# Nanobody substitutions at the interface with an Arenibaculum ribbon-helix-helix protein

The target was a ribbon-helix-helix domain-containing protein from Arenibaculum sp.

Target sequence: MTDPAREDGVRMPRSANPQSQVTRTVVVRGHRTSIRMESVFWHLIESISTTEGLGVDDLLSEIDARRGQLTLTAAVRVFAVTYFKDAPPPR

Starting nanobody, numbered sequentially like the target: QVQLVESGGGLVQPGGRLRLSCAASGFKFDNAWMQWYRQSPGTERELVAAIIVPADITDYGDSVKGRFTISRDNAKTTVYLEMNSLKPEDTATYYCSAWRRLKDYWGRGTQVTVSS

Predicted complex (target, then binder):
Amino acid sequence: MTDPAREDGVRMPRSANPQSQVTRTVVVRGHRTSIRMESVFWHLIESISTTEGLGVDDLLSEIDARRGQLTLTAAVRVFAVTYFKDAPPPR
Amino acid sequence: QVQLVESGGGLVQPGGRLRLSCAASGFKFDNAWMQWYRQSPGTERELVAAIIVPADITDYGDSVKGRFTISRDNAKTTVYLEMNSLKPEDTATYYCSAWRRLKDYWGRGTQVTVSS
Repeated sequence: MTDPAREDGVRMPRSANPQSQVTRTVVVRGHRTSIRMESVFWHLIESISTTEGLGVDDLLSEIDARRGQLTLTAAVRVFAVTYFKDAPPPR
Repeated sequence: QVQLVESGGGLVQPGGRLRLSCAASGFKFDNAWMQWYRQSPGTERELVAAIIVPADITDYGDSVKGRFTISRDNAKTTVYLEMNSLKPEDTATYYCSAWRRLKDYWGRGTQVTVSS
């Protein structure tokens, strides 16, 4: 014996609880860092990354370079919201 | 087609004031990260001020903080830079830029000269 008893899958994300805080290790402008923010914004960032053909680290680097006095997480949230506000209508 | 056209530059004495305008066309103005940069000959371009539209979150370079104010008018699709207490070291070509959907757009610049 063996494996300890675990509650595998007990806190199943329910199709991504959009308020769940998620930490990812990323490379931002050449520096490894950890970013914690709501899962909905990670999903939005991944969607932008796919649409634009720009990797997540590079996208975060572009945002970080222009964030000014905002924290990186605040800048990411603002960027993601404004990006999708401007998205073309679906077909 | 995106266009940014700066105006309002000129010659002014130290301690004076100017207001630069950046008229934007060719994109939805209510959804862009707008910036003013400046550059003197032989130097690197430096960020002067930024405004994130529509949230109106502003930021300023250290050398201009407290003297310059960035603002916007959505109806006129225009960004302004109010420059007060001008100094000779503020002499530069001032450029408007927009960052929207991961693309940078630049105006041609307007000259500001501060001298006695």

All structures and binding outcomes described here were computed rather than measured.

## CDR3 and CDR1 against the target helices

The first mutant combined W99Y and R100H in the nanobody's CDR3. W99 had packed against target E62, I63, R66 and F79, and R100 had formed a salt bridge with target D86. The predicted outcome for engagement of the target was a loss, and the starting design remained the parent. No reliable pose emerged. A smaller ring or the loss of charge could have been responsible.

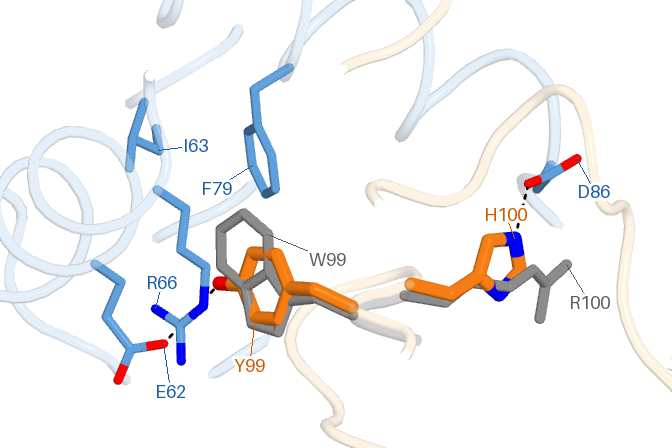
W99Y and R100H near target E62, I63, R66, F79 and D86, with old side chains gray, new ones orange and target residues blue. Here and below, any dashes link polar atoms that lie close in one sampled model; some don't hold up in repeat predictions, and the text doesn't count them.

K28T replaced a CDR1 lysine that only grazed target D86. Predicted binding stayed about the same, and the substitution was not kept. T28 made no persistent contact, suggesting that this position contributed little in this parent.

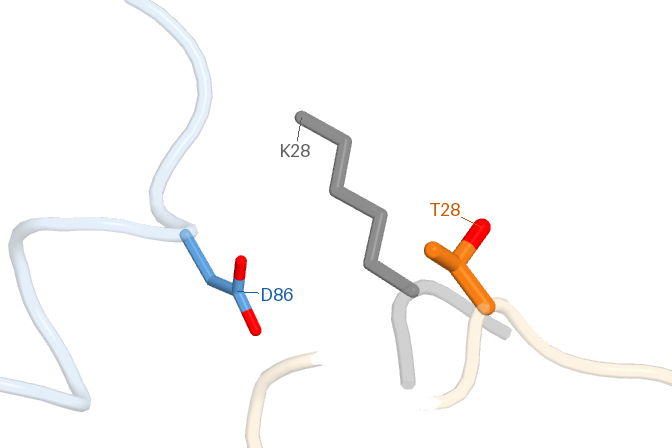
K28T beside target D86.

N31S shortened a CDR1 residue that had hydrogen-bonded to the backbone of target T82 and packed on T82 and D86. Under N31S, predicted affinity rose sharply, and this mutant became the parent. S31 lay against target T82 and K85, while binder W33 gained a hydrogen bond to T82 and binder P54 came to rest on it. The smaller side chain probably let these neighbors settle around T82.

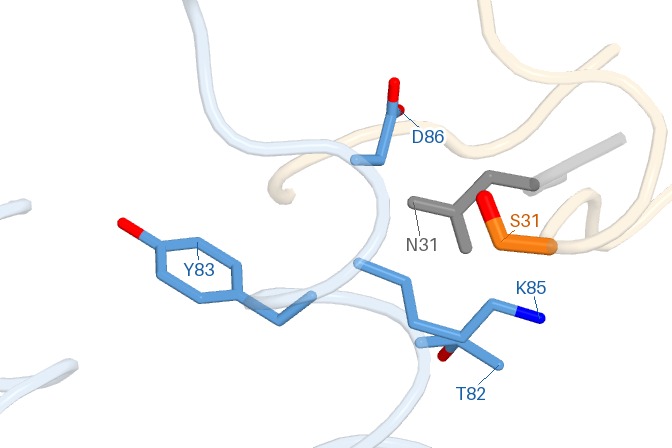
N31S with target T82, Y83, K85 and D86.

R101M altered a CDR3 arginine that had hydrogen-bonded to the side chain and backbone of target Y83 and packed on Y83 and D86. Our calculations indicated that it strongly disfavored complex formation, and it was dropped. M101 kept only the Y83 packing. Binder D30 and S31 found new hydrogen bonds, but S31 and P54 left target T82. Methionine apparently supplied the arginine's reach without its polar anchoring.

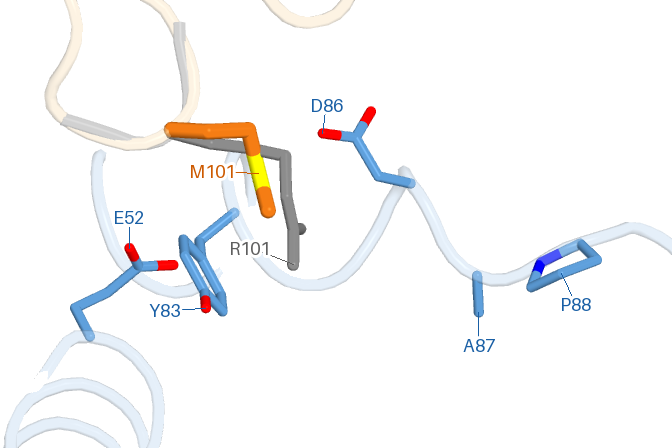
R101M with target E52, Y83, D86, A87 and P88.

L102F enlarged a CDR3 residue seated on target E52, L59 and F79. The modelled outcome was a loss in binding, so leucine stayed. F102 additionally reached target I48, L54 and E62, but binder R101 lost its bond to the Y83 backbone, and S31 and P54 came off T82. The ring may have gained its extra contacts by displacing the rest of the binder.

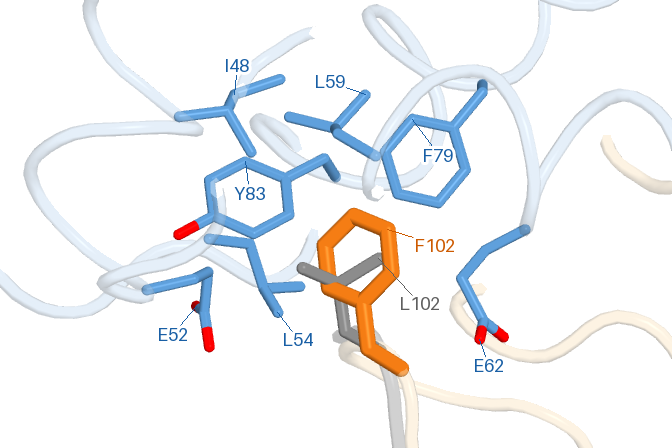
L102F among target I48, E52, L54, L59, E62, F79 and Y83.

S31H changed the CDR1 serine lying against target T82 and K85. Predicted binding went down, and the parent was retained. H31 touched the same residues, but binder P54 no longer reached T82, consistent with limited room at position 31.

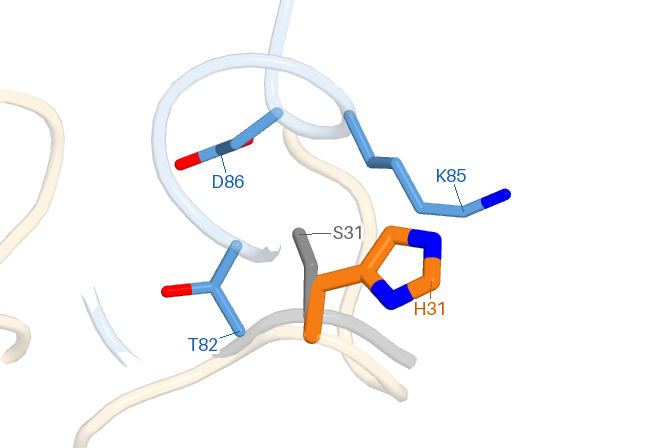
S31H with target T82, K85 and D86.

## CDR2 and the target loop around G68

D59Q removed the charge from a CDR2 residue resting on target G68. Computed affinity held roughly steady, and the substitution was not carried forward. Q59 also rested on G68, so this contact did not appear to need an acid.

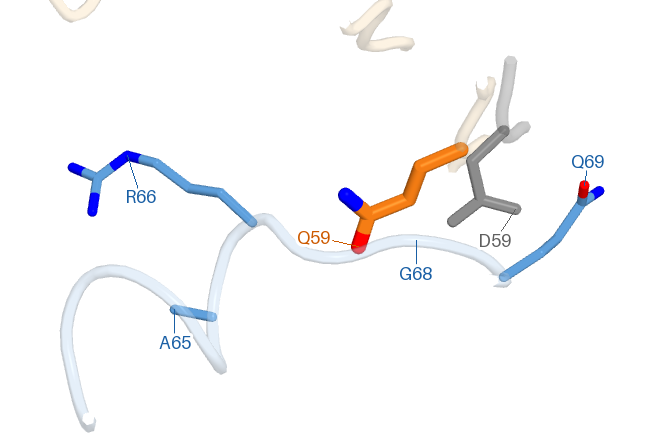
D59Q near target A65, R66, G68 and Q69.

I52L moved the branch point of a CDR2 side chain that lightly touched target R66, L70 and V78. Our calculations indicated that it greatly disfavored binding, and isoleucine was kept. L52 still brushed R66 and L70, but binder S31, W33 and P54 all lost their interactions with target T82, and binder K28 approached the like-charged target K85. The slight direct contacts did not explain so large an effect; I52 may have supported the shape of the neighboring loops.

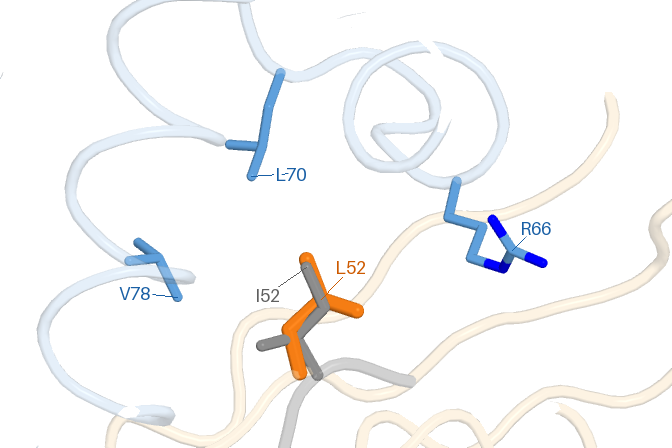
I52L with target R66, L70 and V78.

## The helical face from E52 to D86

F27I in CDR1 was paired with L102V in CDR3. F27 had barely reached target D86, and L102 had packed on target E52, L59 and F79. The predicted outcome was weaker engagement, and neither was kept. I27 had no stable contact and V102 retained the leucine's partners, while binder S31, W33 and P54 lost their hold on target T82. Either substitution could have shifted the pose.

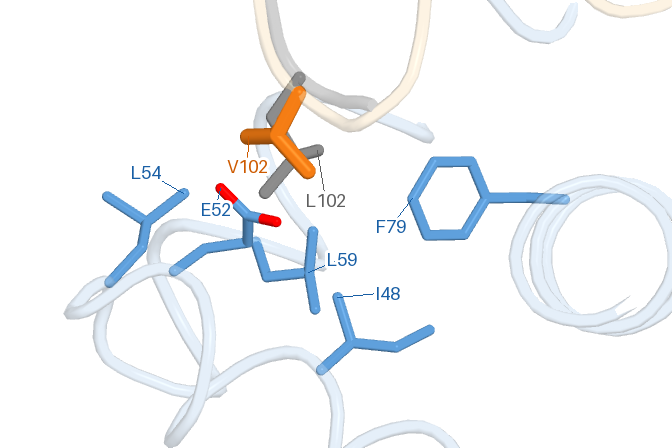
L102V among target I48, E52, L54, L59 and F79.

F27D and R101F together replaced the phenylalanine at the edge of target D86 and the arginine hydrogen-bonded to target Y83. Predicted binding fell steeply, leaving the parent unchanged. D27 made no lasting contact, and F101 packed on target Y83, D86 and A87 without hydrogen bonds. Binder D30 also drew near the like-charged D86, and W33 lost its bond to T82. The missing arginine bonds echoed R101M, although F27D may have contributed.

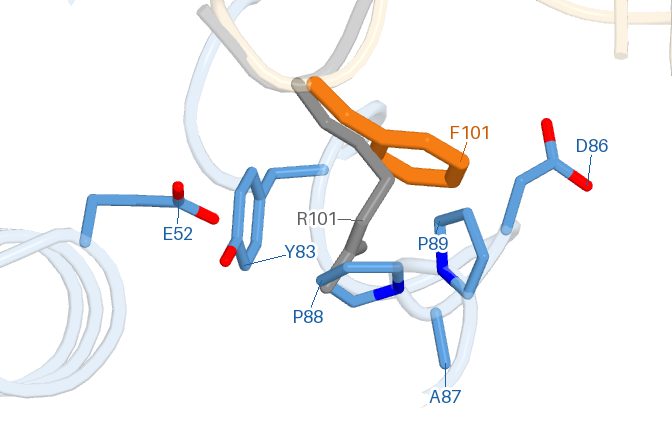
R101F with target E52, Y83, D86, A87, P88 and P89.

W99I replaced the CDR3 tryptophan spanning target E62, I63, R66 and F79. Under W99I, expected affinity dropped sharply, and the mutant was discarded. The complex could not be modelled with confidence. Together with the earlier mutant containing W99Y, this suggested that the patch needed the broad indole, which can cover hydrophobic groups and the aliphatic stems of charged residues alike.

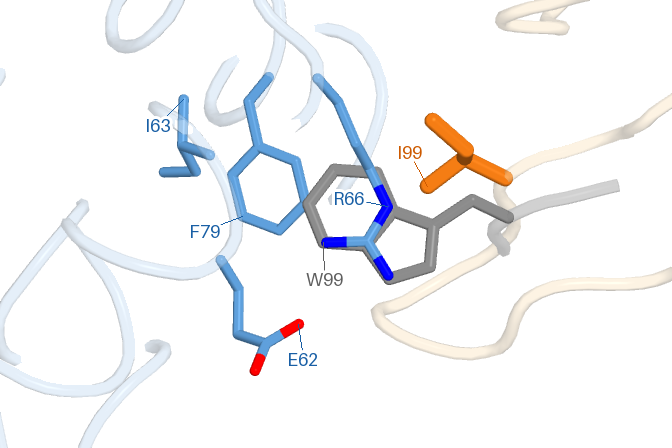
W99I with target E62, I63, R66 and F79.

W33M replaced the CDR1 tryptophan that packed on target R66, V78 and F79 and hydrogen-bonded to T82. Our calculations indicated that it strongly disfavored the complex, so W33 was retained. M33 reached only R66, and binder S31 and P54 withdrew from T82. A narrow, flexible chain probably could not bridge this surface as the rigid ring had.

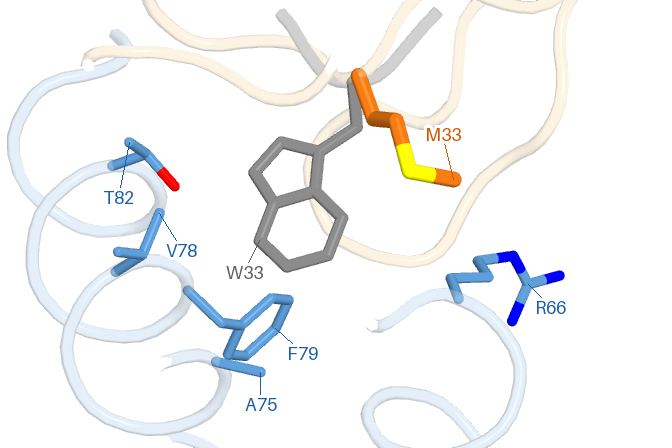
W33M with target R66, A75, V78, F79 and T82.

S31E and P54N changed CDR1 and CDR2 residues that both touched target T82, with S31 also contacting K85. The computed outcome was a loss in binding, and the pair was dropped. E31 stayed on T82 but lay close to the acidic target D86, and N54 made no steady contact. Binder W33 and R101 lost hydrogen bonds to T82 and Y83, respectively. Charge repulsion and lost proline packing were both plausible causes.

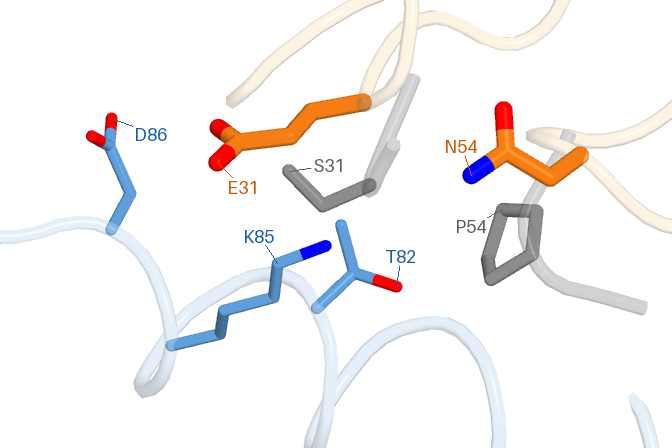
S31E and P54N near target T82, K85 and D86.

R101L and L102I altered adjacent CDR3 residues, the first bonded to target Y83 and the second packed on target E52, L59 and F79. Predicted binding declined greatly, and the parent stood. No dependable pose was obtained. The result matched the other replacements of R101, but the part played by L102I could not be separated.

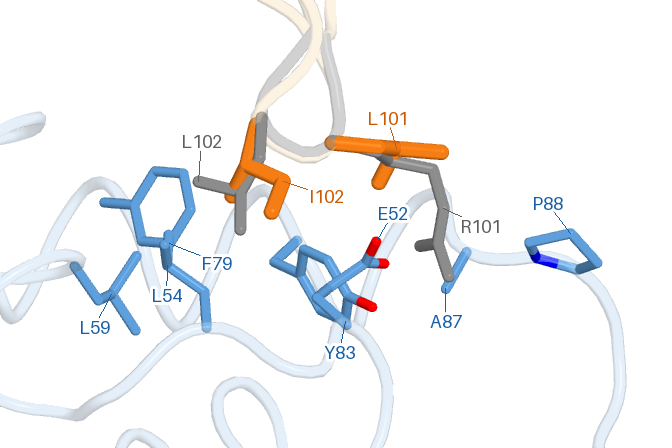
R101L and L102I with target E52, L54, L59, F79, Y83, A87 and P88.

## The rim at D86 and L70 and the surface between them

K28T in CDR1 was combined with I57S in CDR2. In this parent, K28 packed on target D86, and I57 on target L70. Under the pair, predicted affinity went up, and this mutant became the parent. T28 hydrogen-bonded to D86, including through a backbone contact, while S57 stayed on L70. Binder I52 gained packing on target R67 and L70, and binder D59 bonded to target Q69, although R101 lost its packing on D86. Smaller side chains may have allowed a closer fit at both edges. K28T had been neutral alone, but before N31S, so neither substitution could be given the credit.

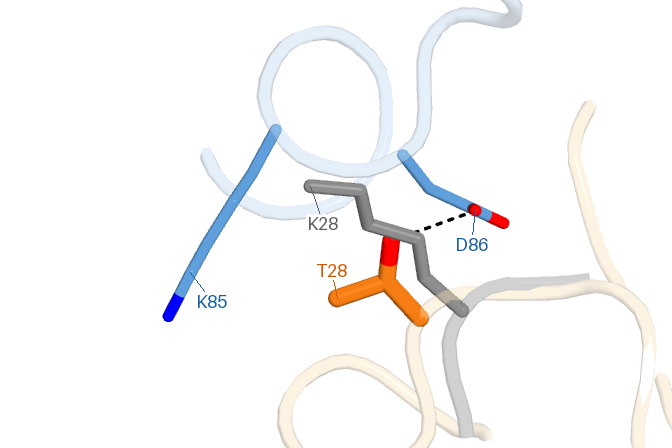
K28T with target K85 and D86.

S31P replaced the CDR1 serine, which now packed only on target T82. Our calculations indicated that it disfavored complex formation, and serine was kept. P31 touched target V81, T82 and K85, but binder T28 lost packing on D86 and P54 left T82. The ring may have crowded the site or constrained the loop backbone.

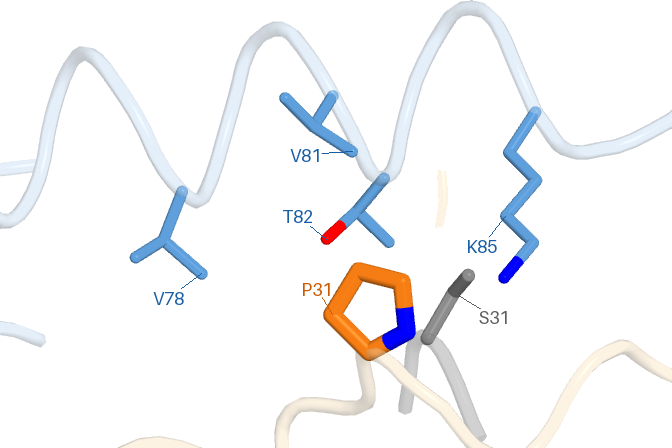
S31P with target V78, V81, T82 and K85.

W33T was paired with D104F in CDR3. W33 had contacted target R66, V78, F79 and T82, and D104 had formed a salt bridge with R66. The predicted outcome was a large loss in binding, and neither was adopted. The mutant gave no trustworthy pose. Stripping both a ring and a counter-charge from around R66 was a likely cause, though their shares were unresolved.

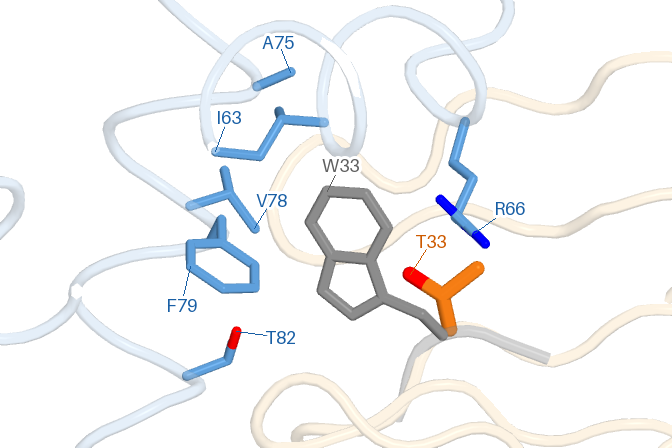
W33T, laid onto the parent's pose, with target I63, R66, A75, V78, F79 and T82.

R100Y replaced a CDR3 arginine that formed a salt bridge with target D86 and hydrogen-bonded to its backbone. Predicted binding went up, and the mutant became the parent. Y100 both packed on D86 and hydrogen-bonded to it. Binder S31 gained bonds to target K85 and D86 as T28 lost its bonds to D86, and binder W33 exchanged packing on V78 for I63. A ring bearing a hydroxyl apparently suited this site better than a positive charge.

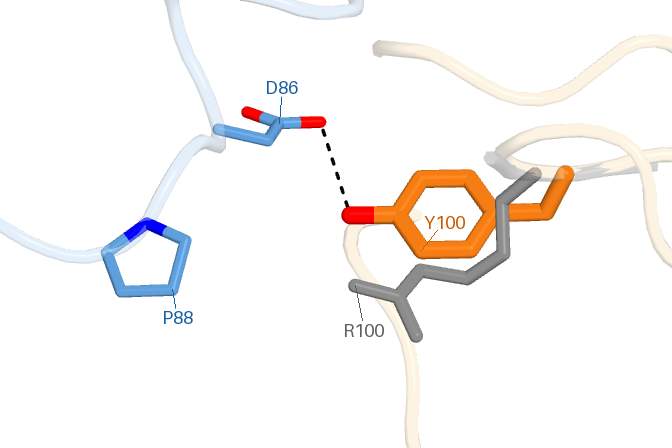
R100Y with target D86 and P88.

W33L and I52K changed the tryptophan, now against target I63, R66, A75 and F79, and the isoleucine on target R67 and L70. Under the pair, modelled affinity fell sharply, and the parent was retained. L33 touched only R66, and K52 hydrogen-bonded to the R66 backbone. Binder S31 and P54 left target T82, and A55 left V78. The shrunken footprint resembled that of W33M, although a lysine near the target's arginines may have added to the loss.

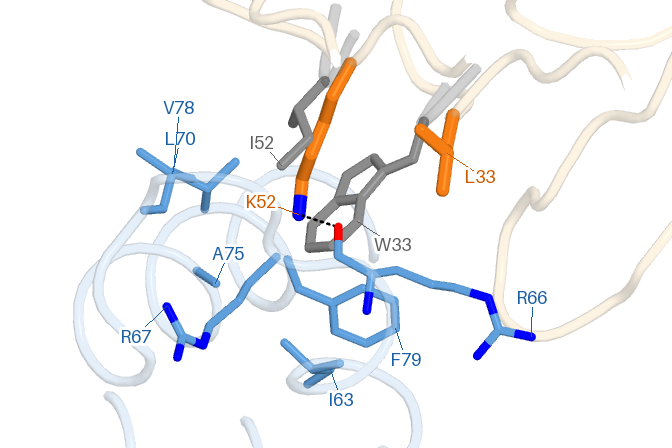
W33L and I52K with target I63, R66, R67, L70, A75, V78 and F79.

## The resulting interface

The best design carried K28T, N31S, I57S and R100Y. It had a confidently modelled interface and was predicted to bind far better than the starting nanobody.

Final sequence: QVQLVESGGGLVQPGGRLRLSCAASGFTFDSAWMQWYRQSPGTERELVAAIIVPADSTDYGDSVKGRFTISRDNAKTTVYLEMNSLKPEDTATYYCSAWYRLKDYWGRGTQVTVSS

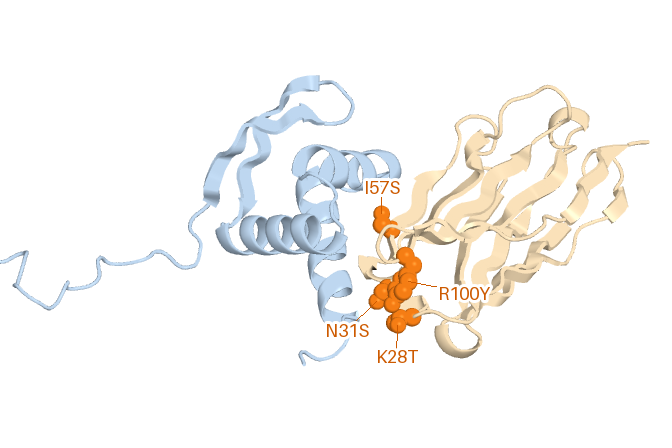
The whole final complex, with the target pale blue, the binder pale orange and side chains differing from the start as orange spheres.

The predictions favored tryptophans at binder positions 33 and 99 over the target surface around I63, R66 and F79. They also favored arginine at 101 for hydrogen bonding to target Y83, leucine at 102 against target L59 and F79, and isoleucine at 52 beside the target loop. Near target T82, K85 and D86, they preferred a small serine at binder position 31 and a tyrosine at 100. Binder P54 on T82 and the salt bridge from binder D104 to target R66 persisted in the best design but were never tested alone. Binder T28 and S57 helped as a pair, and position 59 tolerated glutamine.

The predictions argued against shrinking either tryptophan, making position 101 hydrophobic, enlarging 102, or placing a larger or rigid residue at 31. Added local contacts often accompanied weaker predicted binding when the binder's packing around target T82 was disturbed.